The target is a bacterial protein containing a polymerase beta nucleotidyltransferase domain. The binding site spans several strands, the helices beside them and nearby loops, and it mixes acidic side chains, hydrophobic patches and exposed backbone. The binder is a nanobody. All structures and binding outcomes here are computed rather than measured, so they may be mistaken.

Target sequence: MNNAEFGLGEAVIRSVLEVFSAHPEVDEVILYGSRAKGNYKEGSDIDLTMKGKDLNFSLLSTINQQLYDLPIPYTVDLSILSNISNANLVEHIHRVGKVFYSKEAYAKR

Starting nanobody sequence: QVQLQESGGGLVQAGGSLRLSCAVSGITVSSATVYWYRQAPGKQRELVAIIYRRGFTEYADSAKGRFTISRDNTKNTVYLQMDNLKPEDTAVYYCNAKHNGRQYWGQGTQVTVSS

The two are predicted to dock like this:
């Protein structure tokens, strides 16, 4: 299905997944916010948060630049889940978040 | 058009404080994720702090506990409060905003910390 997931086209999703797949420190990426809830607007940002044991701010900065360099018409807001101190946001992510990338699942493709 | 202008830099003695401002025009500041970078002479530019559209923040290890990024939506401005400054904090500080798939940079403000 070409664009059923999160209001994003298959090519956009594939491009973003490929960025994460290049970084073995990233175990999972969770999509949250309006695209996870299904109430996004045209052009809504892509809210992503990373899970992994060895994630750090330097890696976050590198991945952010790689995502920015993609030829996609969206802004990706990328964070590290374990660094989020806002309890309401963490609860939101746990309740409505969808697995966007899994290192294990991606490797089996 | 979208413009970012930094201010608040200057010369300060070690242990002192400065508050940097990033005045944003052309977009509503709460619609963008805003970053503070710094670049010392002869060094690569490094990310120091982030304030996300949703209002939460993230910091480099070198900034944690000393720097605070914040946003005032009524003034359309992002701040970087820098406390307990050290000579290694000497750099040009830049704000950067990402909005609708584009990014925007300010011109930078010089911070010099003397020992």
């Amino acid at each position: 299905m070409n664009n059923a997931e999160f209001g994003l086209g298959e090519a956009v999703i594939r491009s973003v997944l490929e960025v994460f797949s290049a970084h073995p420190e990233v175990d999972e990426v969770i999509l949250y916010g309006s695209r996870a809830k299904g109430n996004y607007k045209e052009g809504s940002d892509i809210d992503l948060t990373m899970k992994g044991k060895d994630l750090n701010f330097s890696l976050l900065s590198t991945i952010n630049q790689q995502l920015y360099d993609l030829p996609i018409p969206y802004t990706v807001d990328l964070s590290i889940l374990s660094n989020i101190s806002n309890a309401n946001l963490v609860e939101h992510i746990h309740r409505v978040g969808k697995v966007f990338y899994s290192k294990e699942a991606y490797a089996k493709r | 058009q979208v413009q970012l202008q930094e201010s608040g830099g200057g010369l300060v003695q070690a242990g002192g404080s400065l508050r940097l401002s990033c005045a944003v025009s052309g977009i509503t500041v709460s619609s963008a994720t805003v970053y503070w970078y710094r670049q010392a002479p002869g060094k690569q530019r490094e990310l120091v702090a982030i304030i996300y559209r949703r209002g939460f923040t993230e910091y480099a290890d070198s900034a944690k506990g000393r720097f605070t990024i914040s946003r005032d939506n009524t003034k359309n401005t992002v701040y970087l409060q820098m406390d307990n400054l050290k000579p290694e904090d000497t750099a040009v500080y830049y704000c950067n905003a990402k909005h609708n798939g584009r990014q925007y940079w300010g011109q930078g403000t010089q911070v010099t910390v003397s020992s």

Numbering runs sequentially along each chain rather than following an antibody scheme. At the start, the nanobody's CDR2 lies across the target's strands, where binder T33 from CDR1 also hydrogen bonds to target D77. Framework residues L47 and A60 rest against target F57, and CDR3 reaches target Y68 and T75. Edits always name binder residues, and each variant is compared with the baseline, the best design up to that point.

We begin in CDR3 with G101A/Q103K. The backbone of G101 hydrogen bonds to target T75, and Q103 lies against target Y68. Predicted binding improves, and this variant becomes the baseline. A101 keeps the backbone bond and adds contact with target P73, while K103 stays on Y68 and binder K98 joins it there. Alanine may steady the loop, being less flexible than glycine, though either edit could supply the gain.

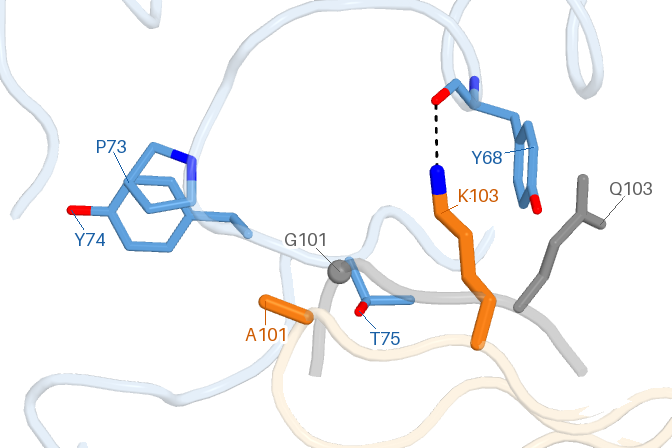
G101A/Q103K near target Y68, P73, Y74 and T75, with old side chains in gray, new ones in orange and target residues in blue. Dashes in these pictures mark polar contacts in a single prediction; the text counts only contacts that most of the models share.

R53H/R54K alters neighboring arginines in CDR2. R53 forms salt bridges with target D45, D47 and D77, while R54 pairs with D47 and leans on target Y32. Against the baseline, the variant loses on predicted binding by a wide margin. It has no reliable modelled pose. Histidine is shorter and mostly neutral, and lysine lacks arginine's broad hydrogen-bonding tip, so the pair probably serves the acidic cluster poorly.

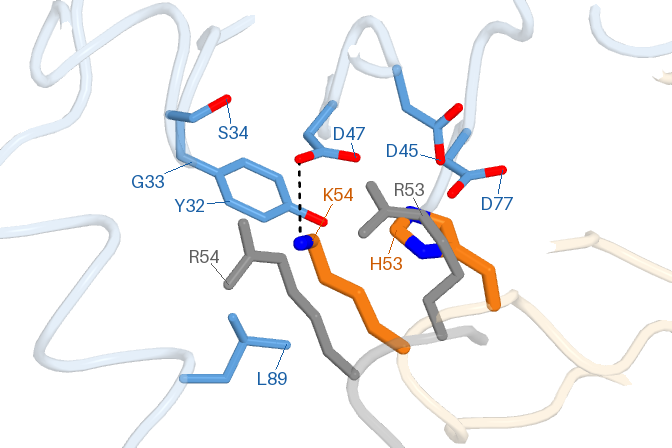
R53H/R54K with target Y32, D45, D47 and D77.

E58Q/K98L removes a charge from each of CDR2 and CDR3. E58 touches target F57 and S79 and hydrogen bonds to N83, and K98 rests on target Y68. The pair is predicted to enhance affinity and is carried forward. Q58 contacts F57, S79 and N83 and now hydrogen bonds to the backbone of target I80, plausibly because its amide can donate a hydrogen where glutamate cannot. L98 offers a nonpolar surface to both Y68 and T75. The credit cannot be divided between them.

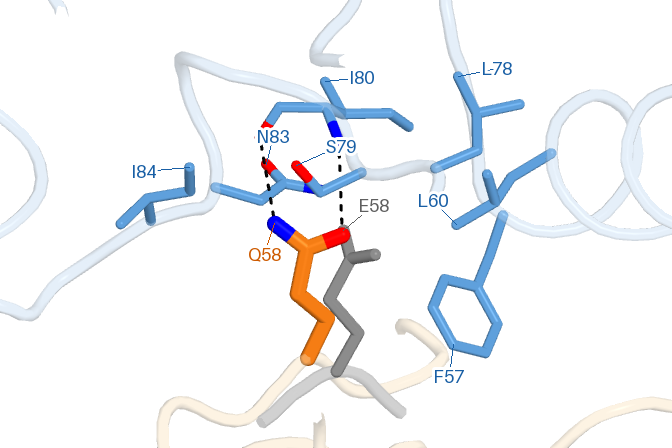
E58Q beside target F57, S79, I80 and N83.

In F56H/R102K, the CDR2 residue F56 starts out nestled against target S79, I84 and L89, whereas R102 in CDR3 only grazes target Y68. These edits are expected to leave the nanobody binding much less tightly. H56 retains only L89, and K102 remains marginal. The likelier cause is that a smaller, more polar ring covers this hydrophobic patch poorly.

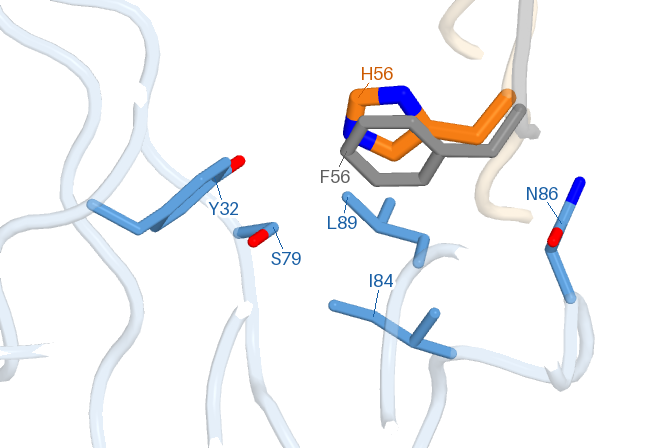
F56H among target S79, I84 and L89.

Y35F/Y52F takes the hydroxyl off two tyrosines. Y35 in CDR1 scarcely reaches target N64, while Y52 in CDR2 lies over target D77, L78 and S79 and hydrogen bonds to the L78 backbone. The nanobody carrying these edits roughly matches the baseline in predicted binding, and the baseline stays. F35 is still peripheral, and F52 keeps the packing without the hydrogen bond. This suggests that the ring at 52 matters more than its hydroxyl.

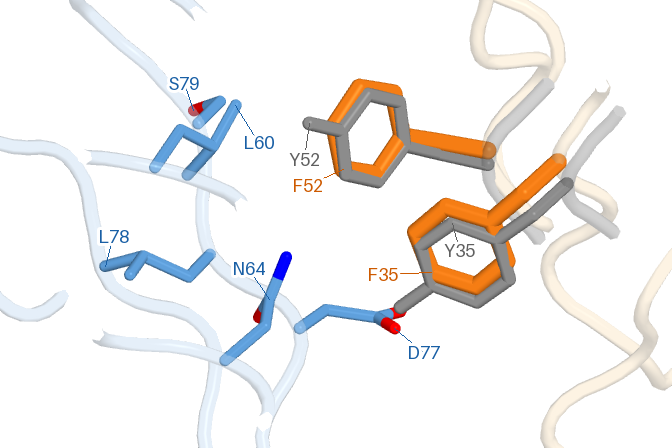
Y35F/Y52F near target N64, D77, L78 and S79.

Y52L/A101P replaces that same ring on the target's D77 to S79 strand, along with the alanine that touches target Y74 and bonds to T75 through its backbone. In the prediction, this pushes binding sharply downward. No dependable pose emerges. Leucine lacks a flat aromatic face, and proline has no backbone NH and restricts the loop, so either could be responsible.

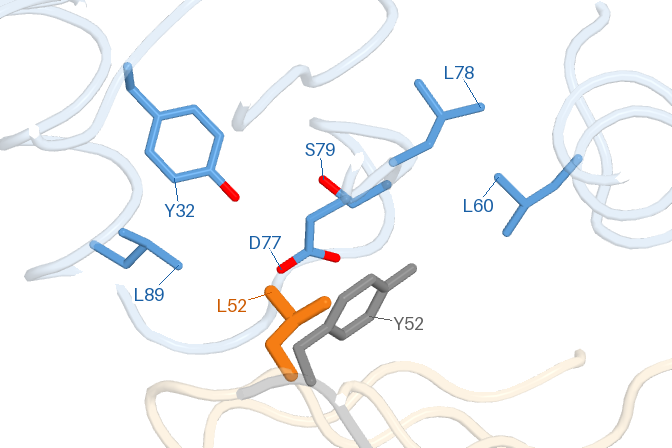
Y52L beside target D77, L78 and S79.

F56Y/K103F changes the ring on target S79, I84 and L89, and the lysine that now hydrogen bonds to target Q65 as well as touching Y68. Modelled binding is impaired. Y56 holds only L89, and F103 keeps Y68 but loses Q65. Binder Y35 and Y37 gain hydrogen bonds to target N64 and S61, yet binder R54, L98 and N100 each give up contact. The added hydroxyl at 56 may fit the patch badly and shift the whole interface.

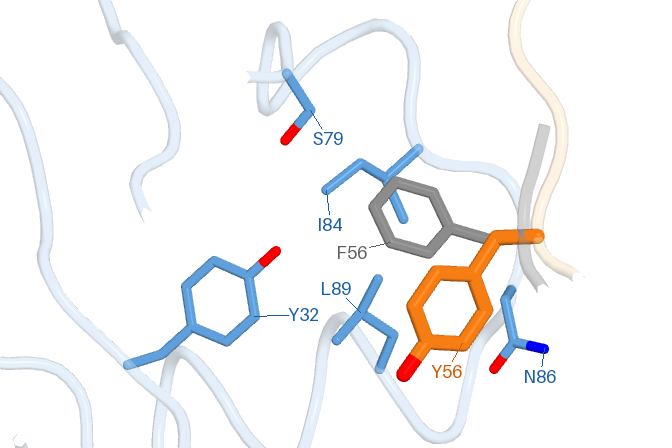
F56Y with target S79, I84 and L89.

R54N/Q58S shortens two CDR2 side chains. R54 engages target Y32 and D47, and Q58 spans target F57, S79 and N83 while bonding to the I80 backbone. The variant loses heavily to the baseline on computed binding. Its placement on the target is uncertain. Asparagine cannot form the salt bridge, and serine is probably too short to do glutamine's job.

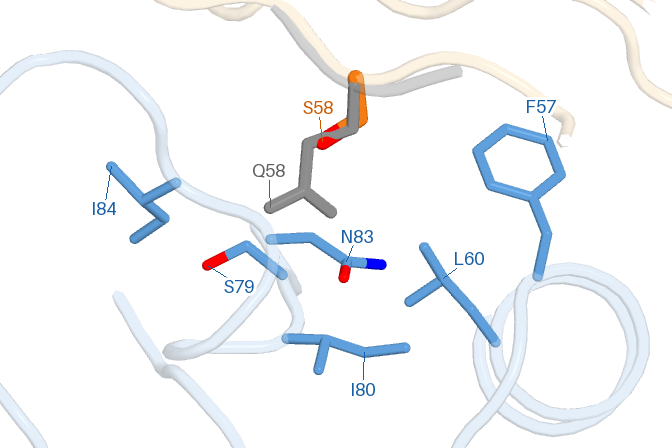
Q58S near target F57, S79, I80 and N83.

F56M/Y59E returns to the phenylalanine on the target's I84 and L89 patch and also changes Y59, which just brushes target F57. Compared with the baseline, it is predicted to reduce affinity greatly. The variant finds no convincing pose. Methionine is hydrophobic but flexible, so it may be a poor substitute for a rigid ring, although a new negative charge at 59 could also be at fault.

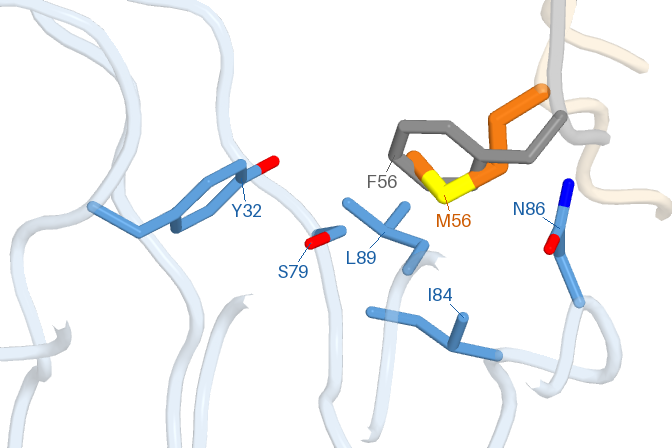
F56M against target S79, I84 and L89.

R54I/R102L swaps arginines for nonpolar residues. R54 contacts target Y32 and D47, and R102 is only just in reach of target Y68. The nanobody is predicted to bind less tightly as a result. I54 touches target L89 instead, and L102 merely skims T75. Binder Q58 also slips off target S79, and binder K103 loses its bond to Q65. The new hydrophobic contact apparently does not repay the missing salt bridge.

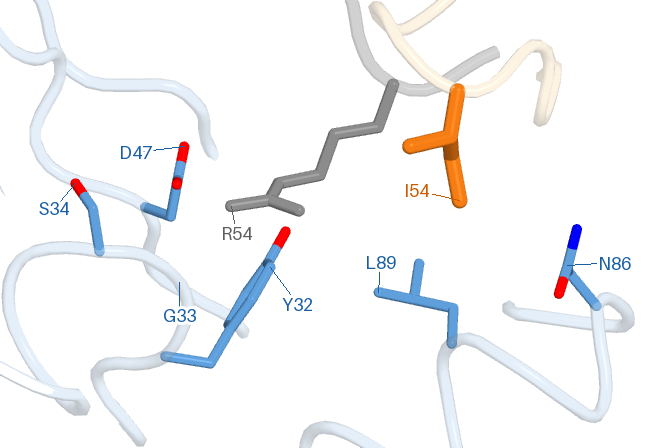
R54I near target Y32, D47 and L89.

T57R/A101P pairs a change at binder T57, which lightly touches target N83, with one at A101, which meets target Y74 and T75. This variant underperforms the baseline in predicted binding. R57 makes no lasting contact, and P101 loses the backbone bond, only grazing target P73 and T75. Binder N100 picks up bonds to the backbone of target G43 and T75, but binder Q58 and K103 lose their hydrogen bonds. Proline may be reshaping the loop at a net cost.

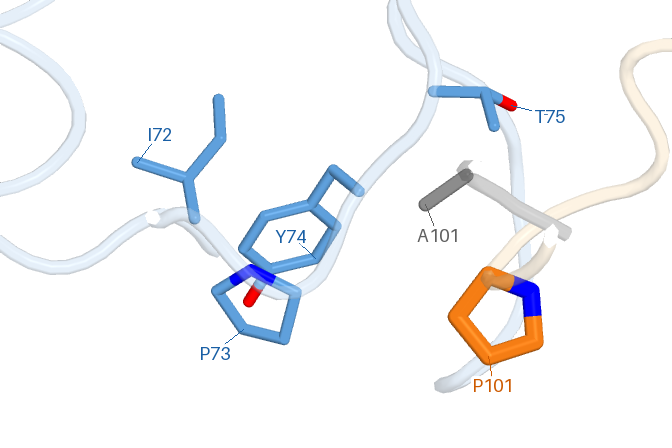
A101P beside target P73, Y74 and T75.

I50S/Q58I edits two CDR2 residues that both press on target F57, with Q58 also reaching S79, I80 and N83. The edits drive predicted binding far downward. There is no trustworthy pose to inspect. Serine would remove nonpolar cover from F57, and isoleucine's side chain cannot hydrogen bond to I80, so both changes may weaken the same corner.

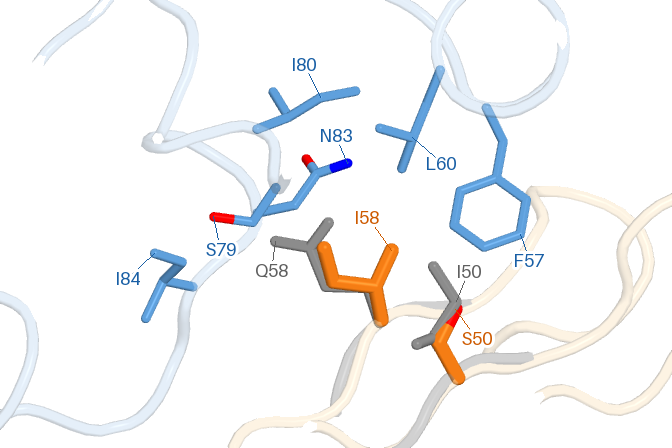
I50S/Q58I laid onto the earlier design's pose, near target F57, S79, I80 and N83.

Y59F/K103Y involves the tyrosine at the fringe of target F57 and the lysine that contacts target Q65 and Y68. Predicted binding is improved, making this the new baseline. F59 remains peripheral, near F57 and N83, and Y103 lies on Y68 without the Q65 bond. In the framework, Y37 gains a hydrogen bond to target S61 and L47 reaches target L60, while binder L98 leaves Y68 and binder N100 loses its bond to T75. The nanobody may sit better against the helix. Since F103 appeared in a variant predicted to be weaker, an aromatic ring here is no guarantee by itself.

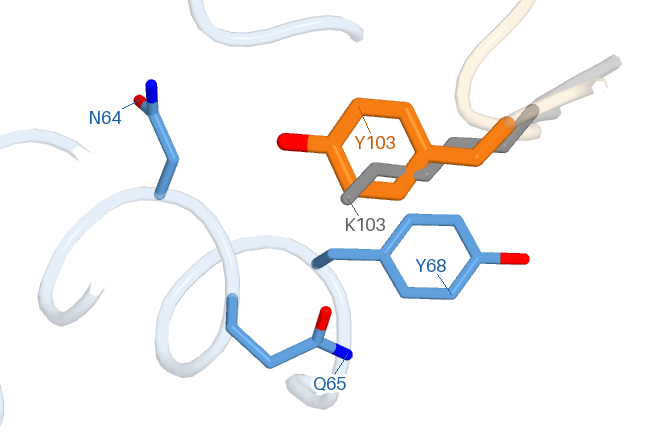
K103Y with target N64, Q65 and Y68.

R53S/R102G removes the arginine that bridges target D45, D47 and D77, along with the one at the edge of target Y68. Against the baseline, it is expected to lose badly on binding. S53 only grazes D77, and G102 hardly meets T75. Binder Y37 and Q58 also lose contact with target S61 and S79, respectively. Leaving the acidic cluster without its central positive partner is the most plausible cause.

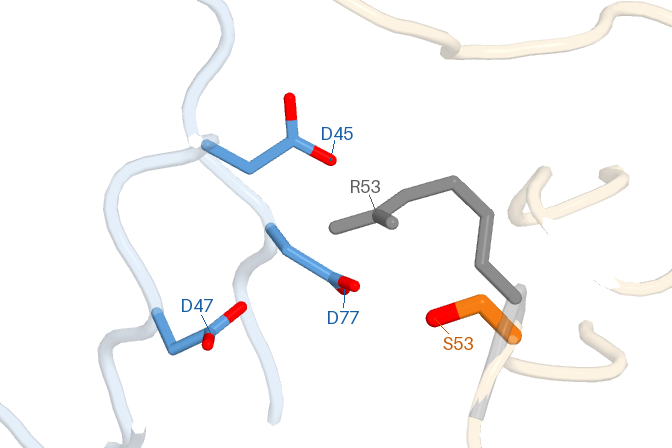
R53S facing target D45, D47 and D77.

Y52R/H99R introduces arginines in place of the ring on target D77, L78 and S79 and a CDR3 histidine that skims target T75. The pair is predicted to reduce affinity substantially. The model gives no firm pose. Although D77 is close, extra positive charge does not appear to replace aromatic packing at 52, and R99 may add trouble of its own.

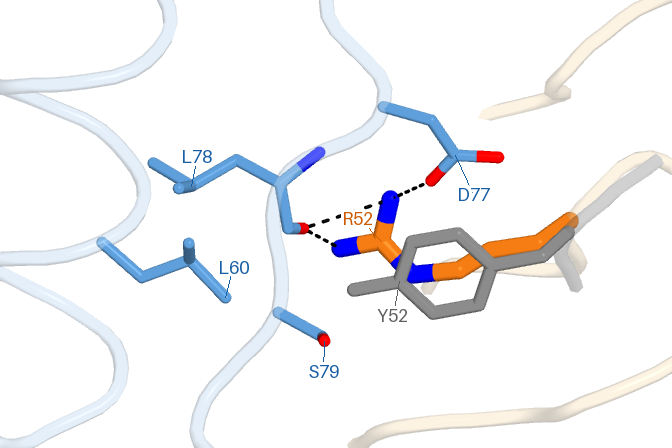
Y52R near target D77, L78 and S79.

L98K/A101G restores two starting residues in CDR3. L98 currently rests on target T75, and A101 bonds to T75 through its backbone. This is predicted to leave the nanobody binding far less tightly. K98 keeps T75 and hydrogen bonds to target N64, but G101 loses the backbone bond, and the framework contacts from Y37 to target S61 and from L47 to target L60 disappear. Glycine can make that backbone bond, as it did at the start, so the loss may reflect a looser loop or the combination of edits.

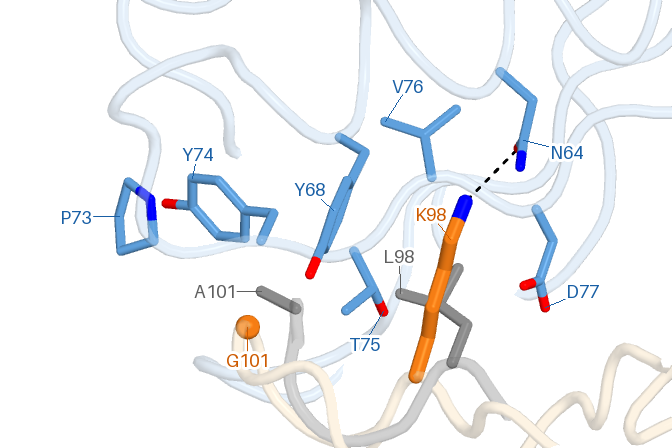
L98K/A101G with target N64, Y68, P73, Y74 and T75.

R54N/A101G alters the arginine on target Y32 and D47 and the alanine bonded to target T75. The nanobody with these edits falls far short of the baseline in predicted binding. No well-defined pose is found. Each substitution has already appeared in another variant predicted to be much weaker, which fits a role for both the salt bridge and a steady CDR3 without separating them.

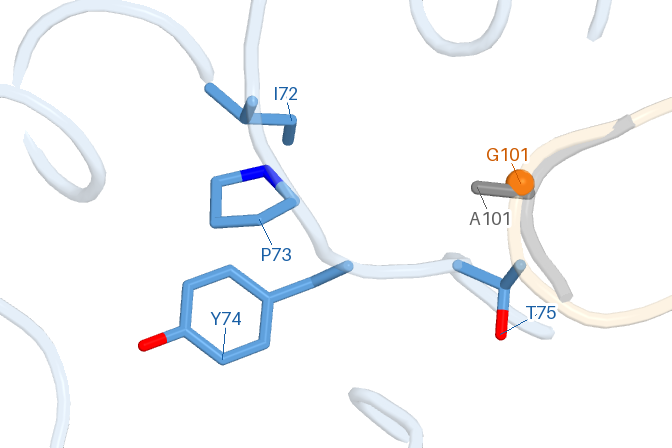
A101G beside target P73, Y74 and T75.

R53Y/Q58I replaces the arginine among the target's aspartates and the glutamine bonded to the backbone of target I80. The expected effect on binding is steeply downward. Y53 hydrogen bonds to D47 and touches D77, but it cannot form salt bridges. I58 keeps target F57 and N83 while losing S79 and I80. Other contacts rearrange, with binder A101 gaining a bond to target D45 and the framework losing its Y37 bond to target S61. Bulk seems to be no substitute for the lost polar interactions.

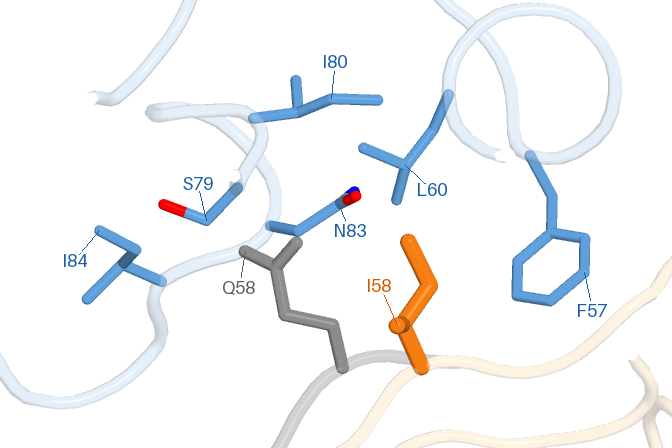
Q58I near target F57, S79, I80 and N83.

Y35D/A101Q changes the CDR1 tyrosine at the margin of target N64 and the alanine bonded to target T75. Computed binding is impaired. D35 has no steady contact, whereas Q101 keeps the backbone bond, packs against target P73, Y74 and T75, and adds a bond to the P73 backbone. These contacts do not explain the decline, though replacing a ring with a charge at 35 might disturb the binder itself.

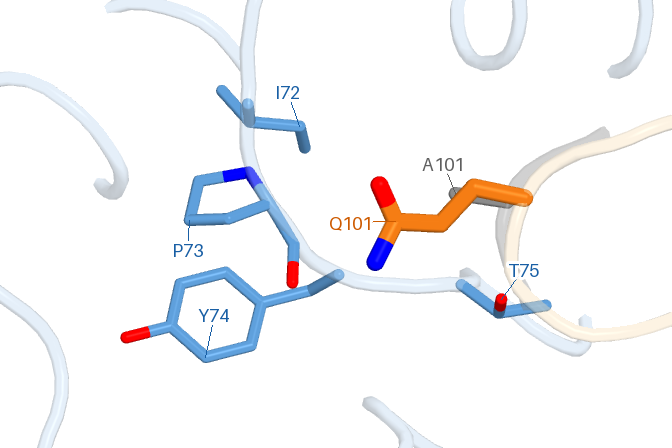
A101Q with target P73, Y74 and T75.

The best design overall is therefore the baseline established by Y59F/K103Y. Relative to the start it carries E58Q/Y59F/K98L/G101A/Q103Y. It is predicted to bind far better than the starting nanobody, and its interface is modelled with confidence.

Final nanobody sequence: QVQLQESGGGLVQAGGSLRLSCAVSGITVSSATVYWYRQAPGKQRELVAIIYRRGFTQFADSAKGRFTISRDNTKNTVYLQMDNLKPEDTAVYYCNALHNARYYWGQGTQVTVSS

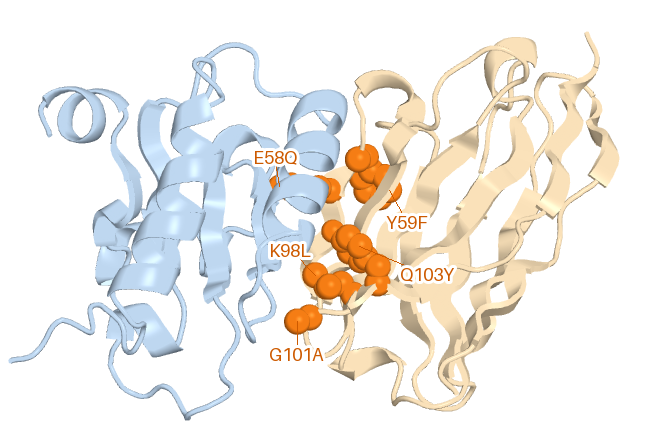
The whole final complex, with the target in pale blue, the binder in pale orange and side chains that differ from the start as orange spheres.

For this target, the predictions favor an interface built on CDR2, with the caution that edits came in pairs and individual roles are inferred. Binder positions 53 and 54 call for arginines facing the target's D45, D47 and D77 cluster, supported by binder T33. Position 52 needs an aromatic ring over target D77 to S79, with the hydroxyl apparently optional, and position 56 suits phenylalanine against target I84 and L89. Glutamine at 58 reaches the target's I80 backbone, while binder L47, I50 and A60 cover target F57 and binder Y37 bonds to target S61. In CDR3, the favored set is leucine at 98 and alanine at 101 beside target T75, with tyrosine at 103 on target Y68.

The predictions argue against replacing either CDR2 arginine, giving up the ring at 52, putting a polar or flexible residue at 56, or using serine or isoleucine at 58. They also discourage proline or a return to glycine at 101, and new charges at peripheral positions such as 35, 57 and 59.